Side-chain edits in a minibinder against a Bradyrhizobium response regulator

The starting design is a 66-residue minibinder that lays two helices against helices and neighbouring loops of its target, a two-component response regulator from Bradyrhizobium.

Starting design: SLEEQLDAAERKGMAQKEIIVYYRDNIHKMSGEEQREARRIIREAKGRLKYYYKRYQRLRALIKAQ

Target: MIDAVRVLVVEDEALICSFIEDALSDGGFQACSVSSGEAALSTFCDGCEGCRALLTDVNLGDGITGWELARRIREITPGFPVVYMTSASAPDWKSQGVDGSVLIEKPFAPAQLAAAVSQLLDTRA

Predicted structure:
Amino acid sequence: MIDAVRVLVVEDEALICSFIEDALSDGGFQACSVSSGEAALSTFCDGCEGCRALLTDVNLGDGITGWELARRIREITPGFPVVYMTSASAPDWKSQGVDGSVLIEKPFAPAQLAAAVSQLLDTRA
Amino acid sequence: SLEEQLDAAERKGMAQKEIIVYYRDNIHKMSGEEQREARRIIREAKGRLKYYYKRYQRLRALIKAQ
């Protein structure tokens, strides 16, 4: 029985997703990766057993944004931990981010990513 | 071209991820000496993955600024 904390990762760029997966693995997390907001909702509902946090890019190409994705997940599971990744625009986070979320600007260091996830999960103790 | 460089960074970065996954998934089957070598290979591949990740992001920014 594996006790690794699972993180739902939503990133549409393959290399960036690979970097995130490696960074999470180094931090002791297991990534459940998808490339769109719609796939993330399906996975959250059906297949990401044990996911404790959402880590999502804000811009997910065509389809729902990371902002909308997080809101929909919070409708299903109130208070679900959320980390947003963005290329530079912090102002939208203040108006669009779900309460208690964390924002990380790209490019980020692996330790920064792992620390953000750990911080959100620790505050739930 | 910048786009050719972007594609190359992506391919090289993904290749590093493949190396990491292969050795991580197979290290339990290796002898003690082989395990030490595998850990060195993984560490080096992680360094290259980080390098190509940063290069990829920089190239994307340059293309967008055109």

From the binder's first helix, Met14 rests against target Ala14 and Leu15, while Lys17 forms a salt bridge with target Glu21. On the second helix, Lys46 pairs with target Asp22 and Asp26. Binder Leu49, Lys50, Tyr53, Tyr56 and Gln57 follow a nonpolar patch around target Leu15, Ile16 and Phe19, and binder Arg60 lies by target Glu13.

All structures and binding outcomes here are computer predictions, not measurements. Each round is compared with the baseline, the best design up to that point.

1. What does Met14Phe, in the binder's first helix, do to predicted affinity? Result: It stays about the same, and the starting design remains the baseline. Methionine touches target Ala14 and Leu15, whereas phenylalanine meets Ile16, Phe19, Lys106 and Phe108 with the binder in a different pose. The ring's contacts therefore belong to another arrangement, which offers no computed advantage.

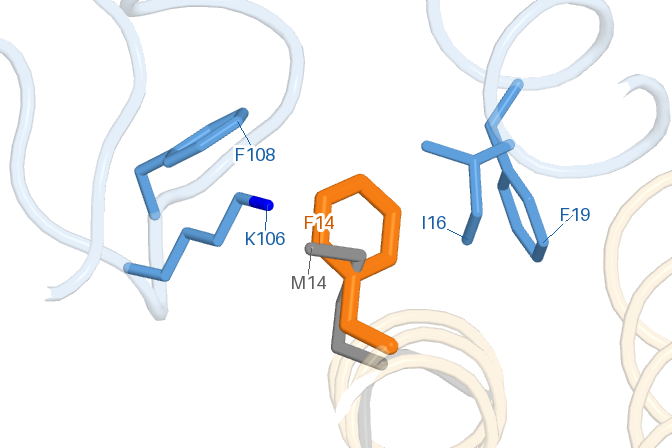
Met14Phe, with the old binder laid onto the new pose, showing the old side chain in gray, the new in orange, and target Ile16, Phe19, Lys106 and Phe108 in blue. Here and below, any dashes link polar atoms that lie close in one sampled model; the text counts only contacts that most of the models share.

2. How does Lys17Leu/Lys46His/Arg60Tyr, spanning both helices, fare? Result: The modelled interaction gets far weaker, and the edits are dropped. The variant cannot be placed reliably, so its contacts are unknown. Removing the lysines that pair with target Glu21, Asp22 and Asp26 is a plausible cause, but the replacement of binder Arg60 beside target Glu13 may also contribute.

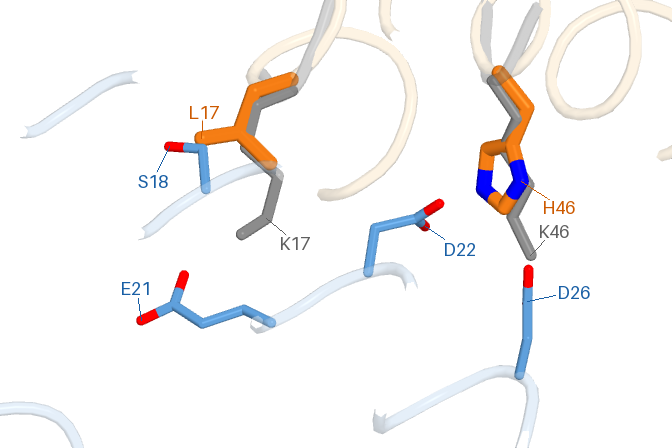
Lys17Leu and Lys46His, laid onto the earlier pose, with target Ser18, Glu21, Asp22 and Asp26.

3. What follows from Lys50Phe in the second helix? Result: Predicted affinity rises sharply, and this variant becomes the baseline. Lysine contacts only target Phe19, while phenylalanine keeps that contact and also reaches Ala109 and Pro110. These neighbours are nonpolar, so an aromatic ring probably covers them more fully than a slender chain with a charged tip.

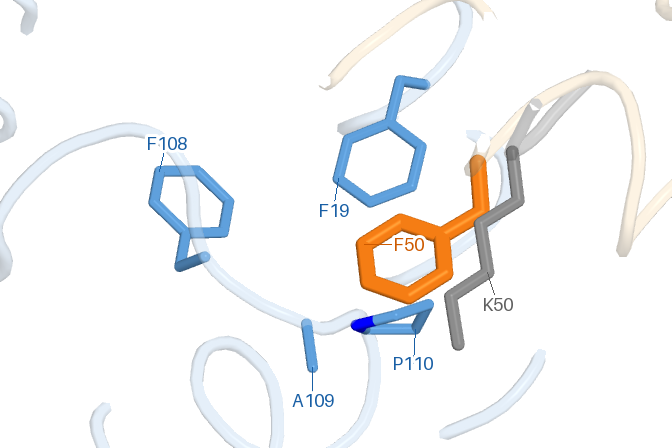
Lys50Phe with target Phe19, Phe108, Ala109 and Pro110.

4. Two turns along that helix, what is the effect of Gln57Ile? Result: The edit is computed to be favorable and is carried forward. Both side chains lie against target Ile16, Lys106 and Pro107. With the partners unchanged, the likely gain is in fit and chemistry, as a branched hydrocarbon replaces a polar amide that is costly to withdraw from water.

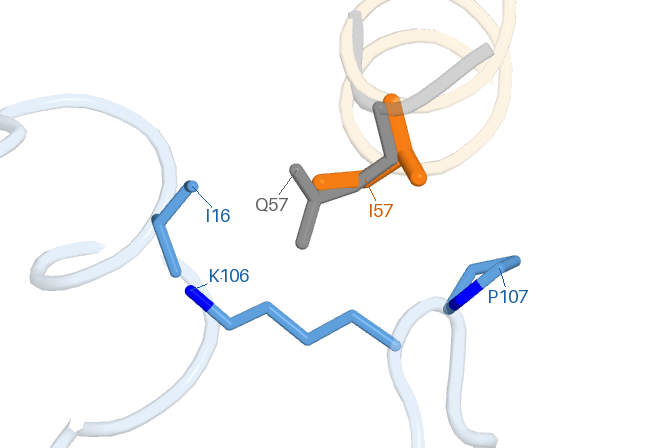
Gln57Ile beside target Ile16, Lys106 and Pro107.

5. Does Tyr53Phe, between those two positions, alter the prediction? Result: The modelled interaction is essentially unchanged, so tyrosine stays. Either ring contacts target Ile16, Phe19 and Pro107. The hydrogen bond to the backbone of target Phe108 gives way to packing against that residue, and binder Lys54 now meets target Pro107. The hydroxyl appears dispensable.

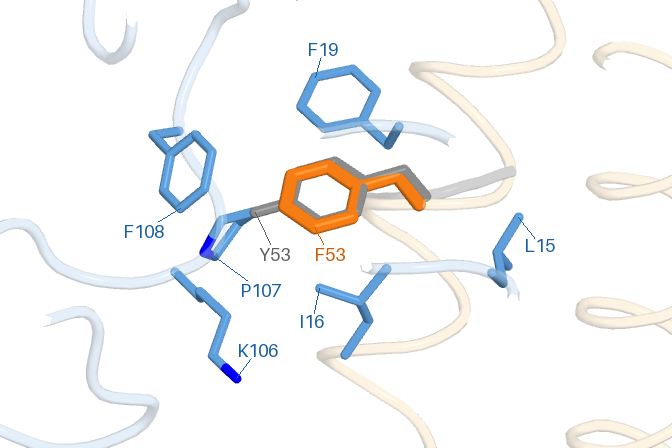
Tyr53Phe among target Ile16, Phe19, Pro107 and Phe108.

6. What happens with Arg24Lys in the first helix? Result: Predicted affinity holds level, and the baseline stands. Arginine only grazes target Asp22 and Ser25. Lysine forms salt bridges with Asp22 and Asp26, and binder Lys17 gains a hydrogen bond to the backbone of target Ser18. The new ion pairs may add little because binder Lys46 already engages the same aspartates.

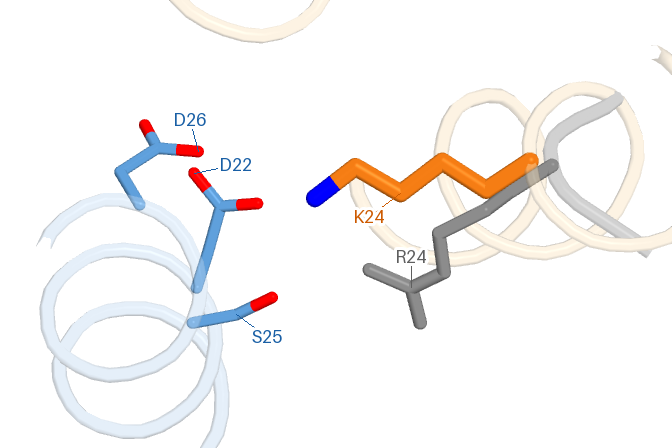
Arg24Lys near target Asp22, Ser25 and Asp26.

7. How does the second helix respond to Tyr56Phe? Result: The edit is computed to be about neutral and is not kept. The ring stays against target Glu13, Leu15 and Ile16 but loses its hydrogen bond to Glu13, while binder Glu10 comes near that same negative charge. The hydrogen bond seems to be worth little, perhaps because water can replace it.

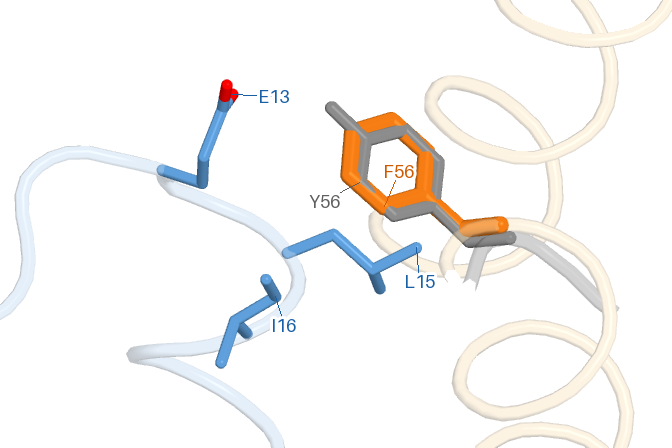
Tyr56Phe with target Glu13, Leu15 and Ile16.

8. What comes of Arg48Gln/Phe50Gln/Tyr53Lys, all in the second helix? Result: Predicted affinity falls steeply, and the variant is set aside. No dependable pose emerges. Binder Arg48 has no steady target contact in the baseline, whereas both rings lie against target Phe19 and nearby prolines. Making those two positions polar probably does the damage, though the edits are not separated.

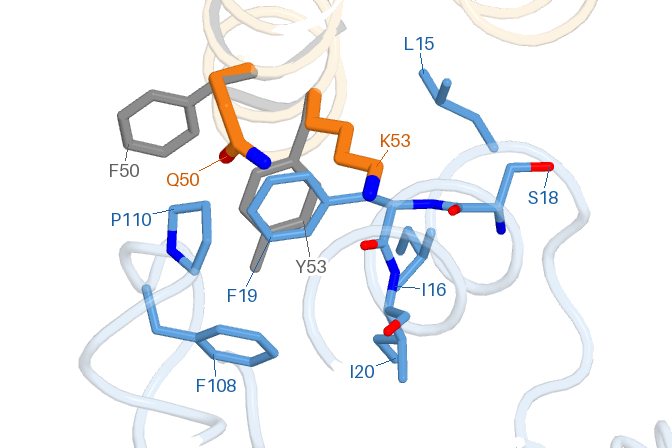
Tyr53Lys and Phe50Gln, laid onto the earlier pose, with target Ile16, Phe19, Phe108 and Pro110.

9. Where does Ile57Ser, in the second helix, leave the design? Result: The modelled interaction becomes much weaker, so isoleucine remains. It sits against target Ile16, Lys106 and Pro107, while serine merely brushes Pro107. A small polar side chain presumably leaves this surface uncovered, and a new salt bridge from binder Arg24 to target Asp22 does not compensate.

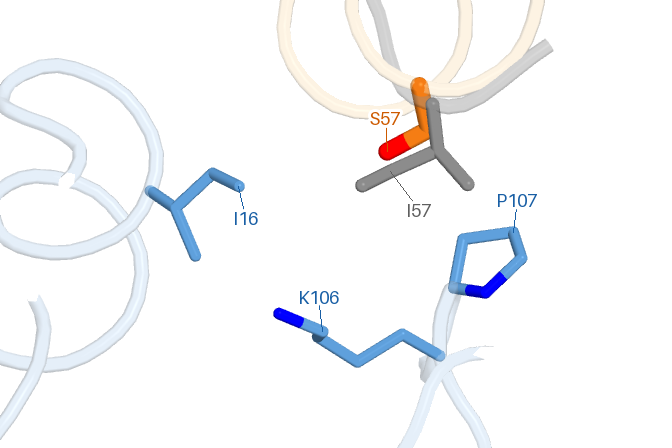
Ile57Ser with target Ile16, Lys106 and Pro107.

10. What is the outcome of Ala9Leu/Lys17Leu/Tyr56Ser, across both helices? Result: The combination is computed to be strongly unfavorable and is discarded. Its placement is too uncertain to assign contacts. In the baseline, binder Ala9 skims target Leu15, Lys17 pairs with target Glu21, and Tyr56 covers target Glu13, Leu15 and Ile16. The lost ring, the lost charge or the added bulk could each matter.

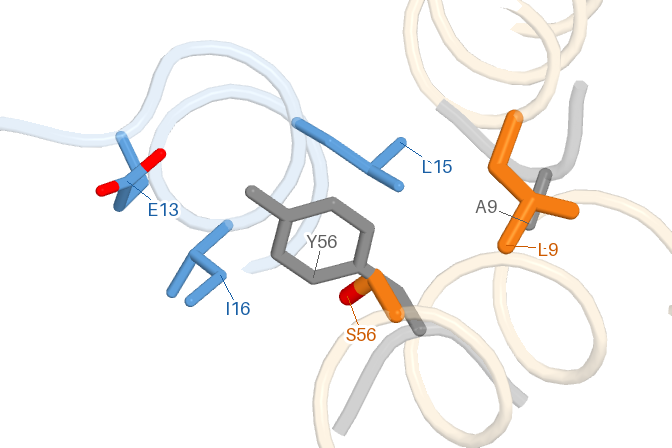
Tyr56Ser and Ala9Leu with target Glu13, Leu15 and Ile16.

11. How does Lys17Arg/Lys46Leu/Tyr53Phe, again involving both helices, compare? Result: Predicted affinity falls, leaving the baseline in place. Binder Arg17 bridges to target Asp22 as well as Glu21, and Phe53 keeps the ring's packing. Binder Leu46 reaches target Phe19 and Pro110 but lies by Asp22 and Asp26 without balancing their charge, while binder Met14 loses target Ala14. Since Tyr53Phe alone is neutral, the lost salt bridges at position 46 are a reasonable but unproven suspect.

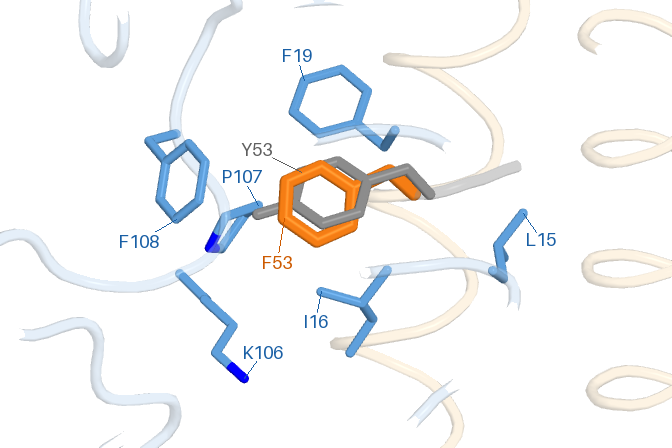
Tyr53Phe with target Ile16, Phe19, Lys106, Pro107 and Phe108.

12. What does Met14Phe/Tyr56Phe/Ile57Leu, in the first and second helices, bring? Result: The modelled interaction weakens greatly, and none of the edits is retained. All three positions keep their target partners, so the contacts do not explain the drop. The first two edits are each about neutral alone, although Met14Phe is tested only on the starting design. Leucine's different branching may fit poorly against target Ile16, Lys106 and Pro107, or the edits may interfere with one another.

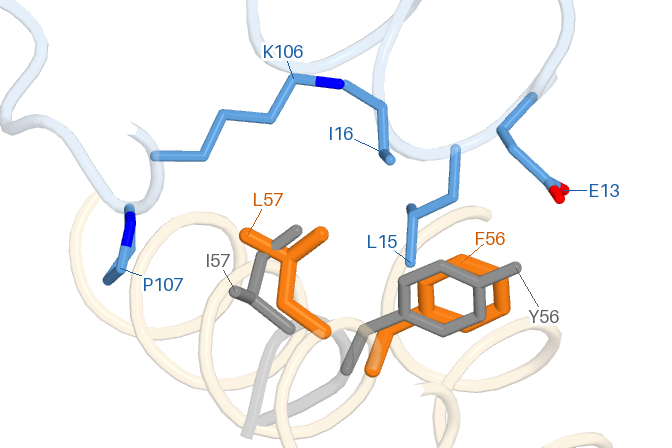
Tyr56Phe and Ile57Leu with target Glu13, Leu15, Ile16, Lys106 and Pro107.

13. How does Phe50Trp/Tyr53Arg/Ile57Val, along one face of the second helix, turn out? Result: There is a large fall in predicted affinity, and the baseline holds. The model settles on no trustworthy pose. The original side chains cover the target surface around Ile16, Phe19, Pro107 and Pro110. A bulkier ring, an added charge and a shorter branch might each disturb that fit.

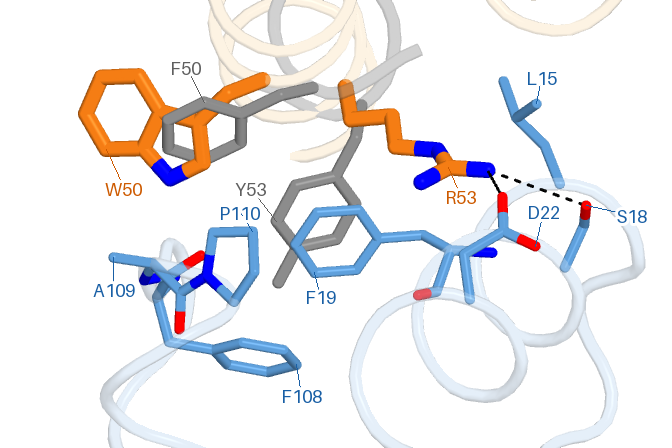
Tyr53Arg and Phe50Trp with target Leu15, Phe19, Asp22, Phe108 and Pro110.

14. What does Arg60Asn do near the end of the second helix? Result: The modelled interaction hardly shifts, and arginine is kept. Arginine forms a salt bridge with target Glu13 but also sits near positive Lys106, so attraction and repulsion may roughly cancel. Asparagine makes no lasting contact, although new contacts from binder Arg24 to target Asp22 and binder Lys54 to target Pro107 could offset any loss.

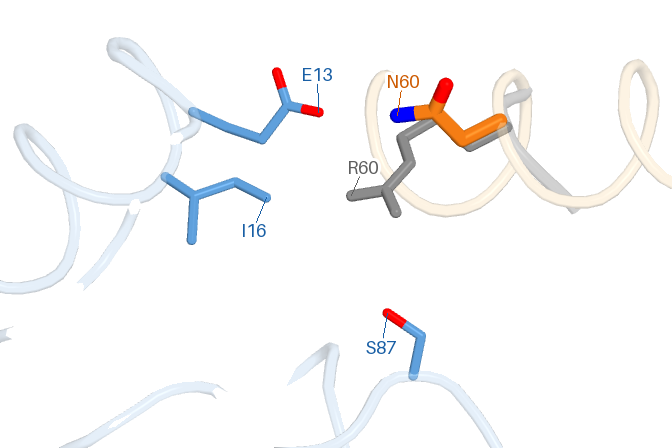
Arg60Asn with target Glu13, Ile16 and Ser87.

15. What is the consequence of Phe50Leu in the second helix? Result: The edit is computed to be unfavorable, so phenylalanine stays. Leucine retains target Phe19 but misses Ala109 and Pro110, as the original lysine does. This suggests that nonpolar character alone is not enough, and that the ring's reach matters.

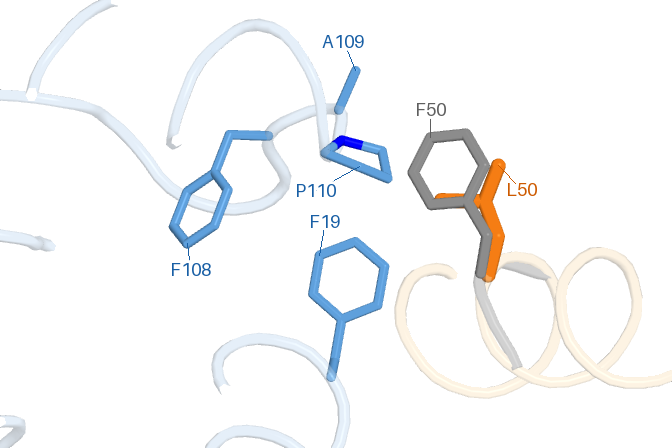
Phe50Leu beside target Phe19, Phe108, Ala109 and Pro110.

16. One turn further on, how does Tyr53Val fare? Result: Predicted affinity drops, and the edit is left behind. Valine touches target Leu15 and Phe19 but gives up Ile16, Pro107 and the hydrogen bond to Phe108. Other contacts rearrange, including loss of the salt bridge from binder Lys46 to target Asp22. Because phenylalanine is tolerated here, the missing ring is a likelier cause than the missing hydroxyl.

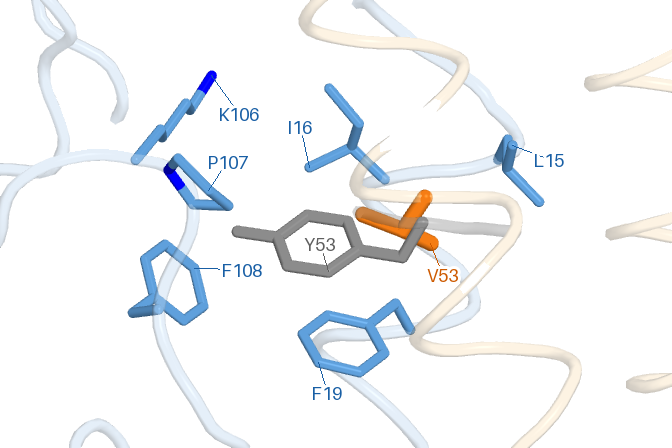
Tyr53Val among target Leu15, Ile16, Phe19, Pro107 and Phe108.

17. What happens when Ile57Asp enters the second helix? Result: The modelled interaction gets far weaker, and the baseline is unchanged. Isoleucine's close packing gives way to glancing contacts with target Ile16, Ser87, Lys106 and Pro107, with no salt bridge to Lys106. Like serine, aspartate seems too short and polar for this site.

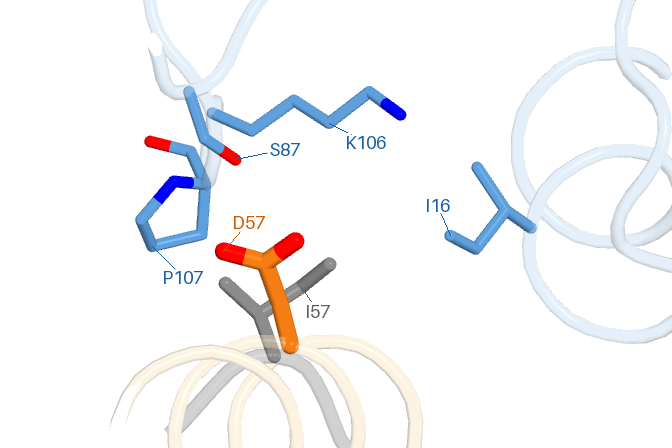
Ile57Asp with target Ile16, Ser87, Lys106 and Pro107.

18. What comes of Gln16Ser/Tyr53Phe/Tyr56Phe, spread over both helices? Result: Predicted affinity rises, and all three edits enter the baseline. Neither residue at binder position 16 steadily contacts the target. Both rings keep their packing while losing hydrogen bonds to target Phe108 and Glu13. Binder Phe53 now lies against target Phe108, Lys54 meets target Pro107, and Glu10 nears target Glu13. These shifts also appear with the neutral single edits, so they do not explain the gain, which could come from Gln16Ser indirectly or from the combination.

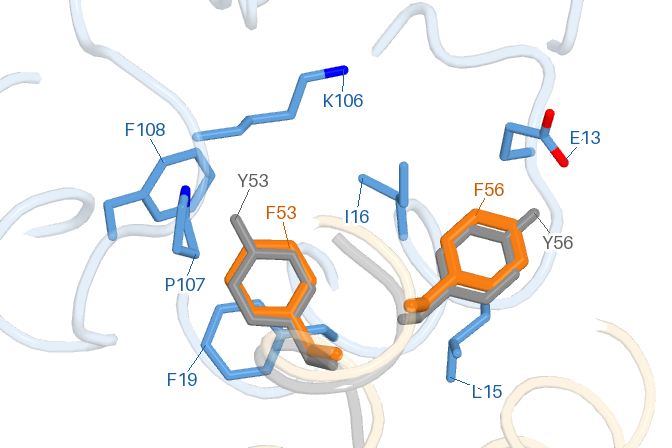
Tyr53Phe and Tyr56Phe with target Glu13, Leu15, Ile16, Phe19, Pro107 and Phe108.

The best design overall is that of round 18, carrying Gln16Ser/Lys50Phe/Tyr53Phe/Tyr56Phe/Gln57Ile. Its predicted affinity is far above that of the start, and its interface is modelled with confidence.

Final design: SLEEQLDAAERKGMASKEIIVYYRDNIHKMSGEEQREARRIIREAKGRLFYYFKRFIRLRALIKAQ

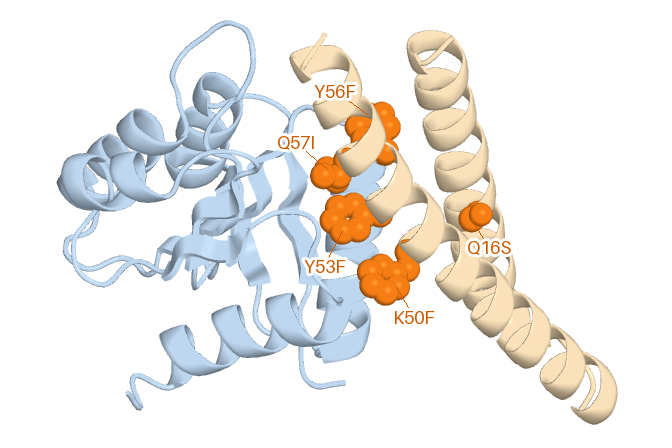
The whole final complex, with the target in pale blue, the binder in pale orange and side chains that differ from the start as orange spheres.

For this target, the predictions favor a nonpolar face on the binder's second helix. Position 50 does best with phenylalanine, spanning target Phe19, Ala109 and Pro110, and position 57 with isoleucine, against target Ile16, Lys106 and Pro107. Position 53 favors an aromatic ring over target Ile16, Phe19 and Pro107. A ring also suits position 56, by target Leu15 and Ile16, though its removal is tested only alongside other edits. Neither ring needs a hydroxyl.

Around this core, the predictions tentatively favor positive side chains at binder positions 17 and 46, facing target Glu21, Asp22 and Asp26, while positions 24 and 60 tolerate the single edits tried. They weigh against shrinking the rings at 50 and 53 to aliphatic side chains, placing short polar or acidic residues at 57, and assuming that an extra salt bridge will make up for lost nonpolar packing.